# Antibody Fv design against an HMA domain-containing protein

The target was an HMA domain-containing protein with this sequence: MKTTITIRGTHCKACKALIEDVCSDFKEIASCTVDFATGKTDIEHTDELNWDELKREIESAGDYKVELAHNI

The starting Fv, with its heavy chain (HC) and light chain (LC) each numbered sequentially, was: VH: QVQLQQSGPRLVRPSQTLSLTCAISGDSINSNTYGWSWIRQSPSRGLEWLGRTYYRSRQRNEYAVSVKSRITVNPDTSRNQFTLQLNSVTPEDTALYYCARAPFPTSSDYFIYWGQGTLVTVSS VL: QSALTQPASVSGSPGQSITISCTGTSSDFEKRKSVTWYQQHPDKAPKVLLYYISFRPSGVSSRFSGSKSGNTASLTISGLQAEDQADYHCSSRAGRYRLVFGGGTKLTVL

Predicted complex (target, then binder):
Amino acid sequence: MKTTITIRGTHCKACKALIEDVCSDFKEIASCTVDFATGKTDIEHTDELNWDELKREIESAGDYKVELAHNI
Amino acid sequence: QVQLQQSGPRLVRPSQTLSLTCAISGDSINSNTYGWSWIRQSPSRGLEWLGRTYYRSRQRNEYAVSVKSRITVNPDTSRNQFTLQLNSVTPEDTALYYCARAPFPTSSDYFIYWGQGTLVTVSS
Amino acid sequence: QSALTQPASVSGSPGQSITISCTGTSSDFEKRKSVTWYQQHPDKAPKVLLYYISFRPSGVSSRFSGSKSGNTASLTISGLQAEDQADYHCSSRAGRYRLVFGGGTKLTVL
Repeated sequence: MKTTITIRGTHCKACKALIEDVCSDFKEIASCTVDFATGKTDIEHTDELNWDELKREIESAGDYKVELAHNI
Repeated sequence: QVQLQQSGPRLVRPSQTLSLTCAISGDSINSNTYGWSWIRQSPSRGLEWLGRTYYRSRQRNEYAVSVKSRITVNPDTSRNQFTLQLNSVTPEDTALYYCARAPFPTSSDYFIYWGQGTLVTVSS
Repeated sequence: QSALTQPASVSGSPGQSITISCTGTSSDFEKRKSVTWYQQHPDKAPKVLLYYISFRPSGVSSRFSGSKSGNTASLTISGLQAEDQADYHCSSRAGRYRLVFGGGTKLTVL
């Protein structure tokens, strides 16, 4: 499955690298690509991904706000 | 300009507690942006990350497996510093101890700012 | 035994290029982007040369470059100079919350 989310608070390539590294801790995620200028984040994952856990891990790593779509 | 200044005793007896202090200038320990770590270096083990303290929703700590039963890292906001306490020391804890600041709290510790180092000898 | 393996020593002549390896023992390191290289001269704190595999902080010479392929990260020093004689350490995140260092590499400039 592919899902696009927005992460607020990204502004540099270090932010991109950090968030992508956090995503690598999740075996349910096959790829994570962050556009740090817009916060657009494309995630390729299984249906077993715990979105609340991913959101918590990203938001604890820095001053980020993970925005999940209502219809997810 | 961020600076980290270390202080504490250089000689500790076995079974006692090793205590070191890292005073911060040019920044605030209260910042929720950074992680604050202790690292040590010895000839036999090289560089060894010991633990960190940081604030994300609450005060948090993470410790290396090798020392987690004996270590405490505490912030002191009133003095803008953080401390290392390592209990029940042995001669194997003899090392050069550094404090350091990471640019993020947890997942990508790279340390641009280091204290000057404190050589601590554990000996009777 | 370090979780990251580095050669104990490397040597080179002025003007040459040398490479120092940092190898993980698990699939965790293969996916890591949080790889940092430090240079340490005698009686000094380590200094960041590279972070996130290949990013250079301001003030670090472009003679220092980094790469990673699979379970091995590499630091390359081109145009080797006498001042490059130092210890070199790699580090990486281990699991979610911990940090590990390599055993260190002593570079000798002949």

Nothing was measured in the lab; all structures and effects on binding were predicted by a model.

## HC loops and LC CDR2

Variant 1 combined HC T33S with LC F55Y. In the starting design, HC Thr33 only grazed target Asp63, while LC Phe55 rested against target Lys13. Predicted binding was essentially unchanged, and the starting design remained the parent, the running best on which each new variant was built. HC Ser33 was just as marginal as the threonine, and LC Tyr55 lay against the same lysine. Removing a methyl group and adding a ring hydroxyl apparently altered little that mattered to the target.

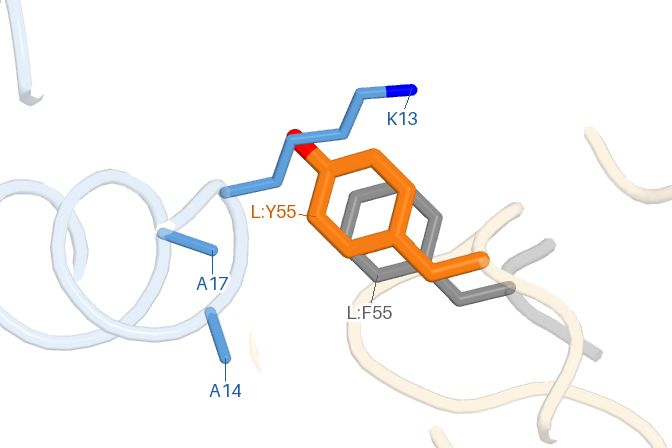
LC F55Y is shown with the old side chain in gray, the new one in orange, and target Lys13, Ala14 and Ala17 in blue. Dashes in these pictures mark polar contacts in a single prediction; the text goes by what most predictions agree on, which may be fewer bonds.

Variant 2 carried HC S107T, in CDR3, where the serine made only glancing contact with target Leu18 and Ala61. The predicted effect was positive, and this variant became the parent. HC Thr107 packed against target Val22 and Ala61, both helical residues. Threonine keeps the hydroxyl of serine and adds a methyl group, which probably fitted this small nonpolar patch more closely.

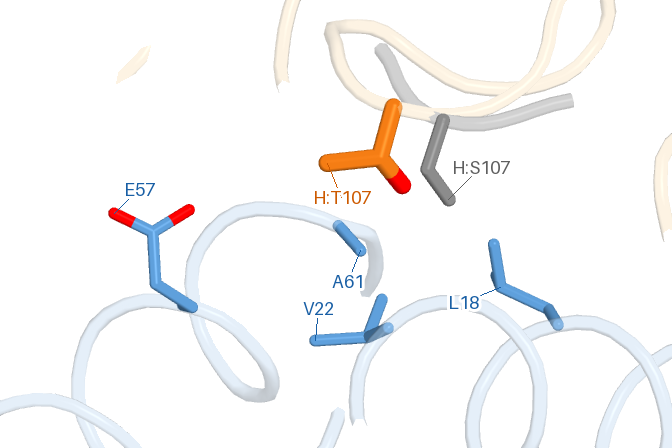
HC S107T is shown with target Leu18, Val22, Glu57 and Ala61.

In variant 3, HC S57G removed a CDR2 side chain that had no lasting contact with the target. The mutation was expected neither to help nor to hurt, and it was not kept. HC Gly57 did not engage the target either. Elsewhere, LC Asp28 no longer sat close to the like-charged target Asp25, but that relief brought no evident gain.

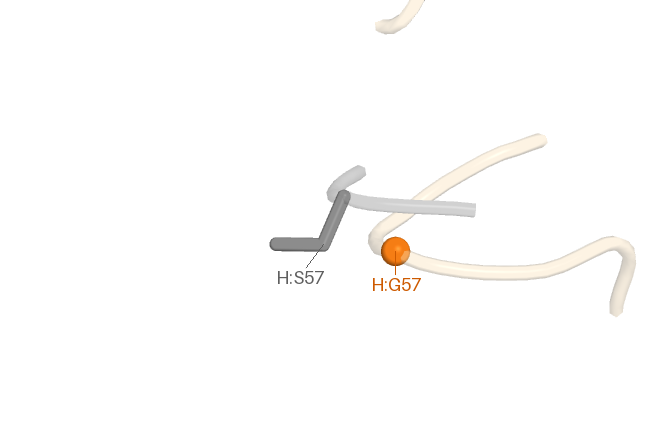
HC S57G is shown, with no target residue near enough to be drawn.

Variant 4 introduced HC P105N, replacing a CDR3 proline that lay against target Ala61. Predicted binding was greatly reduced, and the parent was retained. The Fv could not be placed reliably on the target, so the contacts of the asparagine were unknown. Proline restricts the backbone and offers a nonpolar ring, and a more flexible, polar residue may have cost both the loop's shape and its packing.

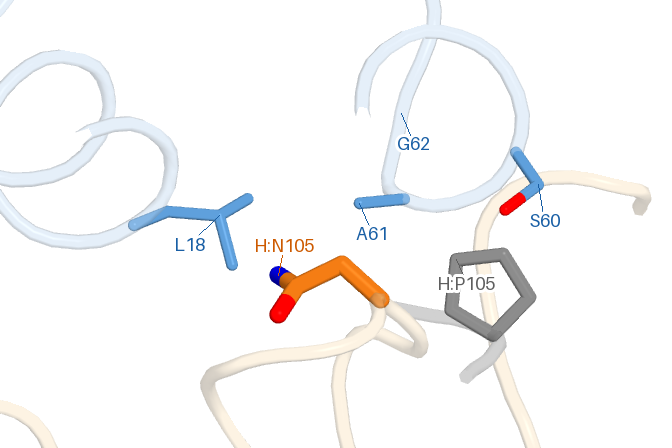
HC P105N is overlaid on the parent's pose, with target Leu18, Ser60, Ala61 and Gly62.

## LC contacts along the target helix around Asp21

The mutation in variant 5 was LC K33R. This CDR1 lysine packed against target Glu20 and Asp21, formed a salt bridge with Glu20, and hydrogen-bonded to Asp21 through its own backbone. The predicted effect was strongly negative, so the lysine stayed. No dependable model of the complex emerged. Because arginine is also positive, charge alone did not account for the result; its longer side chain and broad guanidinium group may have fitted poorly where the slimmer lysine sat.

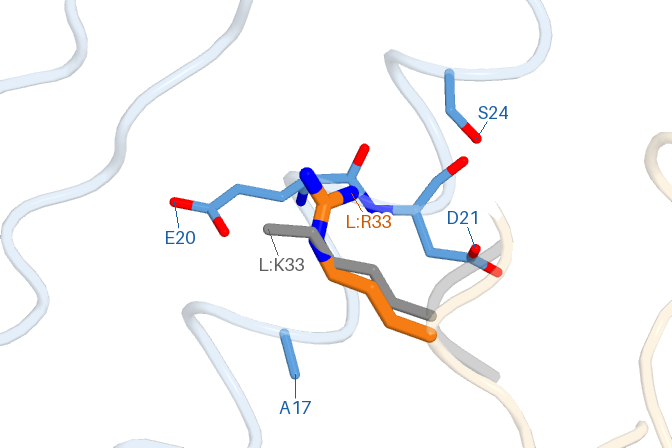
LC K33R is shown with target Ala17, Glu20, Asp21 and Ser24.

Variant 6 made LC Y52D in CDR2, where the tyrosine covered target Ala14, Ala17 and Leu18. This was expected to hurt binding severely and was dropped. The variant's position on the target was uncertain, but the old contacts suggested a reason. Those target residues form a nonpolar helix face, which suits an aromatic ring far more than a short carboxylate that is costly to take out of water.

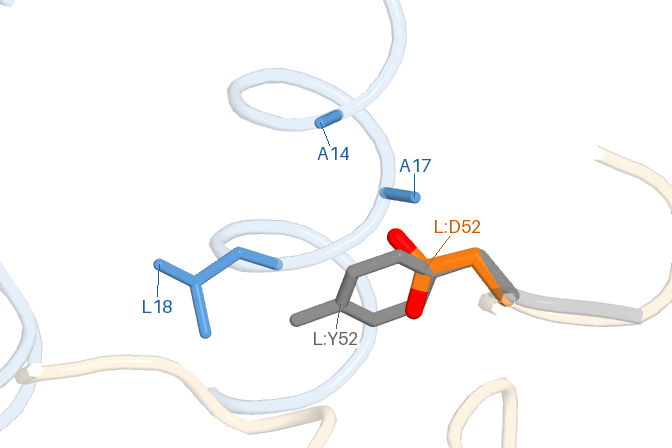
LC Y52D is overlaid on the parent's pose, with target Ala14, Ala17 and Leu18.

Variant 7 carried LC R93N. The CDR3 arginine formed salt bridges with target Asp21 and Asp25 and a hydrogen bond to the backbone of Asp21. Predicted binding was sharply reduced, and the parent stood. The modelled complex was too doubtful to show new contacts. Asparagine can donate hydrogen bonds, but it is neutral and much shorter, so it probably could not serve this acidic patch as arginine had.

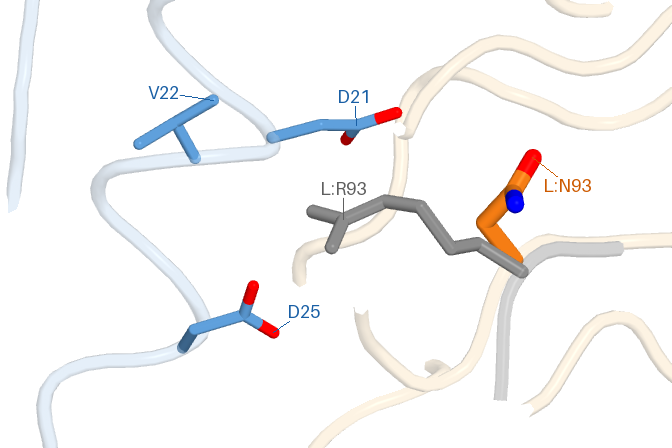
LC R93N is shown with target Asp21, Val22 and Asp25.

## Packing by HC CDR3 and LC CDR2

Variant 8 paired HC P105N with LC F55I, changing the proline on target Ala61 and the phenylalanine on target Lys13. Together they had a large negative predicted effect, and the pair was not adopted. No trustworthy binding mode was found. HC P105N alone had been enough for such a loss in variant 4, so this result said little about the isoleucine.

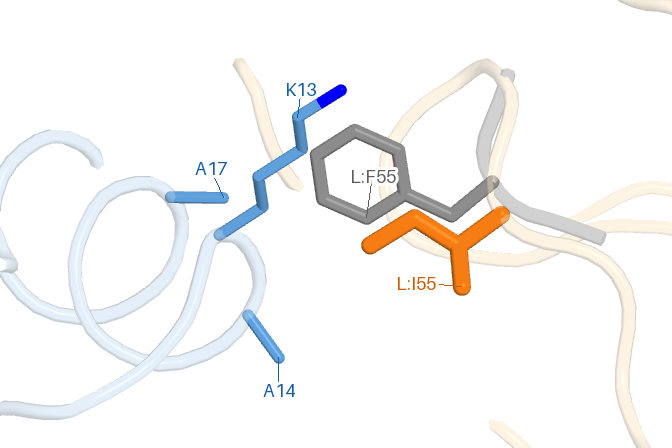
LC F55I is shown with target Lys13, Ala14 and Ala17.

Variant 9 combined HC F104R with HC P105N. In the parent, HC Phe104 leaned on target Leu18, and the adjacent proline on target Ala61. Predicted binding was again much reduced, leaving the parent in place. The Fv had no well-defined placement on the target. Loss of the proline, shared with variants 4 and 8, was the simplest explanation, and it could have masked any effect of the arginine.

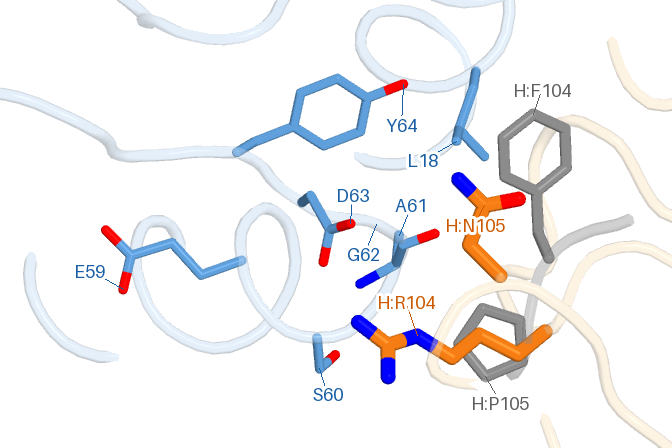
HC F104R and HC P105N are overlaid on the parent's pose, with target Leu18, Glu59, Ser60, Ala61, Gly62, Asp63 and Tyr64.

## The surface around target Val22 and Asp25

In variant 10, LC R96G replaced a CDR3 arginine that lay along target Asp25 and formed salt bridges with target Glu53 and Glu57. The mutation was expected to hurt a great deal and was discarded. Contacts could not be assigned with any confidence. Glycine has no side chain to span these acidic residues, and its added backbone freedom may also have loosened the loop.

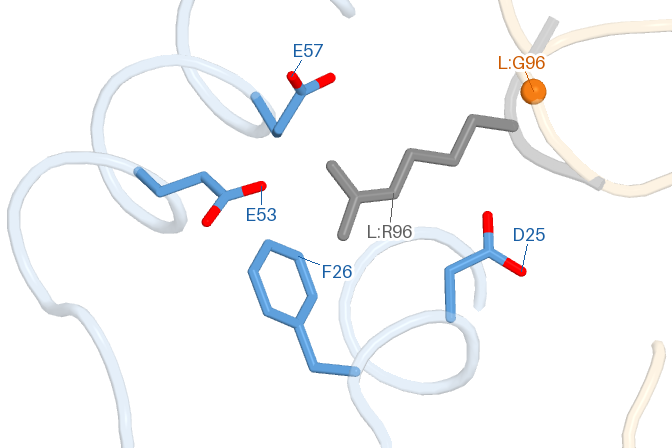
LC R96G is shown with target Asp25, Phe26, Glu53 and Glu57.

Variant 11 made HC T107N, at the threonine packed against target Val22 and Ala61. The predicted effect was negative and large, so the threonine was kept. With no reliable structure for the variant, the reason had to be inferred from chemistry. Asparagine's larger, polar amide was probably a poor match for a nonpolar spot where serine had been tolerated and threonine preferred.

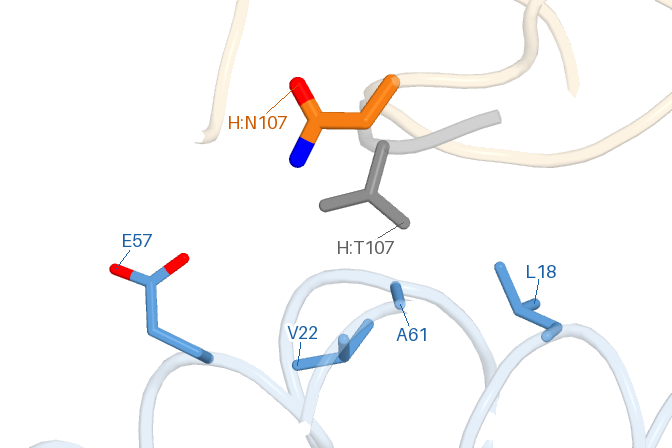
HC T107N is shown with target Leu18, Val22, Glu57 and Ala61.

Variant 12 introduced LC R32N in CDR1, where the arginine was salt-bridged to target Asp21 and Asp25. Predicted binding was reduced by a wide margin, and the mutation was left behind. How the variant would sit on the target was unresolved. The result echoed LC R93N: both arginines engaged the same aspartates, yet neither appeared able to cover for the loss of the other.

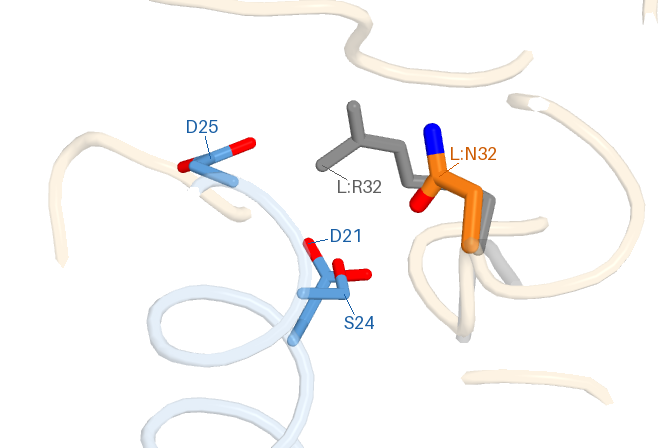
LC R32N is overlaid on the parent's pose, with target Asp21, Ser24 and Asp25.

## The flanks at target Ala61 and Lys13

Variant 13 brought together HC F104R and LC F55I, replacing phenylalanines that rested on target Leu18 and Lys13, respectively. Predicted binding was improved, and both mutations passed into the new parent. HC Arg104 donated a hydrogen bond to the backbone of target Ala61, and LC Ile55 packed against target Ala14 as well as Lys13. Target Ala61 lies at the end of a helix, where free carbonyl groups can suit an arginine, and the branched isoleucine may have fitted its own helix more snugly than a flat ring.

Other contacts shifted too. HC Arg56 gained a hydrogen bond to target Ser60 but lost those to the backbone of target Glu59 and Gly62, along with its salt bridge to target Asp63. LC Lys31 gained a hydrogen bond to the backbone of target Ile29, and LC Arg96 came to rest on target Phe26. Neither mutation was tried alone, so the credit could not be divided. Their success together did support HC P105N as the cause of the losses in variants 8 and 9.

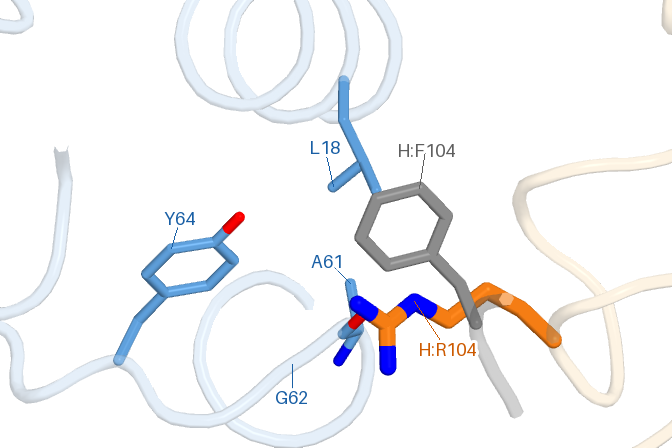
HC F104R is shown with target Leu18, Ala61, Gly62 and Tyr64.

Variant 14 carried LC S54D, at a CDR2 serine with no persistent target contact. The mutation was expected to help, and it was carried forward. LC Asp54 formed a salt bridge with target Lys13, which likely explained the gain. The contrast with LC Y52D was instructive: within the same loop, aspartate was favored beside a lysine and disfavored opposite a nonpolar face.

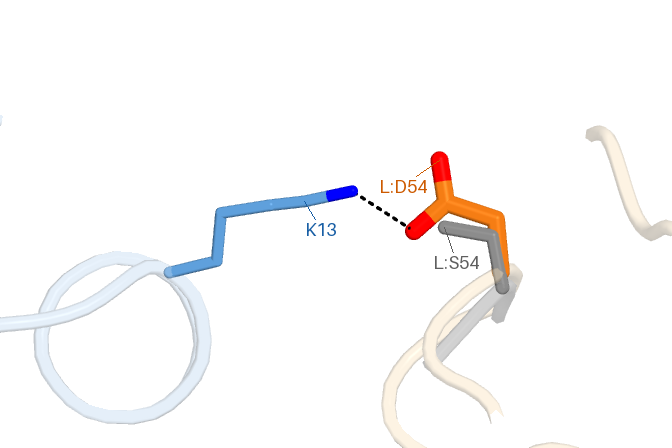
LC S54D is shown with target Lys13.

## The target's aspartate pair, Ser60 and Ala61

Variant 15 combined LC R32Y and LC R93Y. Both arginines formed salt bridges with target Asp21 and Asp25; LC Arg32 also hydrogen-bonded to target Ser24, and LC Arg93 to the backbone of target Asp21. The predicted effect was heavily negative, and the parent kept its arginines. The prediction gave no credible arrangement of the complex. Tyrosine is large and can form hydrogen bonds, but like asparagine it is neutral, so lost positive charge was a plausible common cause across variants 7, 12 and 15.

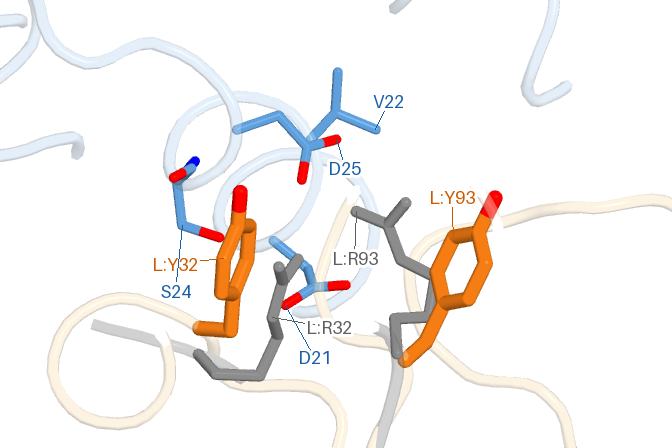
LC R32Y and LC R93Y are overlaid on the parent's pose, with target Asp21, Val22, Ser24 and Asp25.

Variant 16 paired HC R56K with HC T107A. In this parent, HC Arg56 lay against target Ser60 and HC Thr107 against target Ala61. Predicted binding was about unchanged, so the parent was not replaced. HC Lys56 and HC Ala107 kept those contacts, and LC Tyr52 picked up packing against target Ala14. The arginine had already lost its salt bridge, perhaps making lysine an easy substitute. The tolerance of alanine suggested that HC position 107 needed compact packing more than a hydroxyl, although the two mutations could have offset each other.

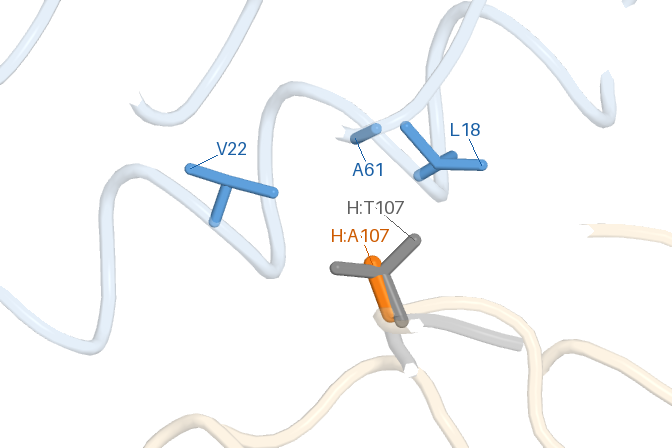
HC T107A is shown with target Leu18, Val22 and Ala61.

## The whole interface

The best design overall was variant 14, which carried HC F104R, HC S107T, LC S54D and LC F55I. Its predicted binding was greatly improved over the start, and its interface was modelled with confidence. Its sequence was: VH: QVQLQQSGPRLVRPSQTLSLTCAISGDSINSNTYGWSWIRQSPSRGLEWLGRTYYRSRQRNEYAVSVKSRITVNPDTSRNQFTLQLNSVTPEDTALYYCARAPRPTTSDYFIYWGQGTLVTVSS VL: QSALTQPASVSGSPGQSITISCTGTSSDFEKRKSVTWYQQHPDKAPKVLLYYIDIRPSGVSSRFSGSKSGNTASLTISGLQAEDQADYHCSSRAGRYRLVFGGGTKLTVL

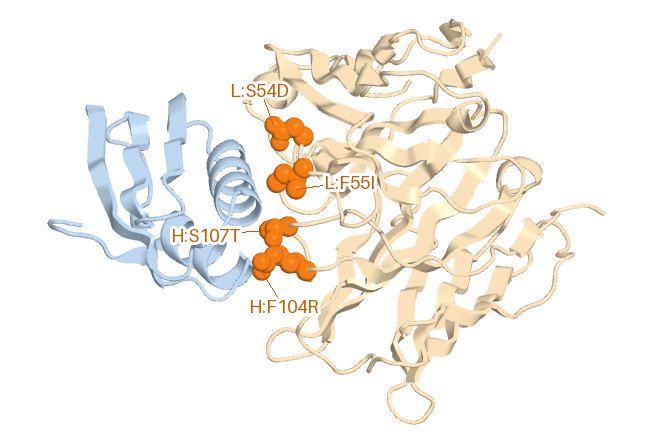
The whole final complex is shown with the target in pale blue, the binder in pale orange, and the side chains that differ from the start as orange spheres.

The predictions favored a binder that met the target's acidic helices with long, positive LC side chains: Arg32 and Arg93 at target Asp21 and Asp25, Arg96 toward target Glu53, and Lys33, which arginine could not replace, at target Glu20. They also favored aromatic LC Tyr52 over target Ala17 and Leu18, and acidic LC Asp54 beside target Lys13. In HC CDR3, they preferred proline at 105, possibly for loop shape, and a compact residue such as threonine at 107 against target Ala61. HC Arg104, reaching the backbone of target Ala61, and nonpolar LC Ile55, on target Lys13 and Ala14, were favored as a pair.

The changes to avoid, according to the predictions, were neutral replacements for those LC arginines, a carboxylate facing the nonpolar helix surface, and asparagine at HC position 105 or 107.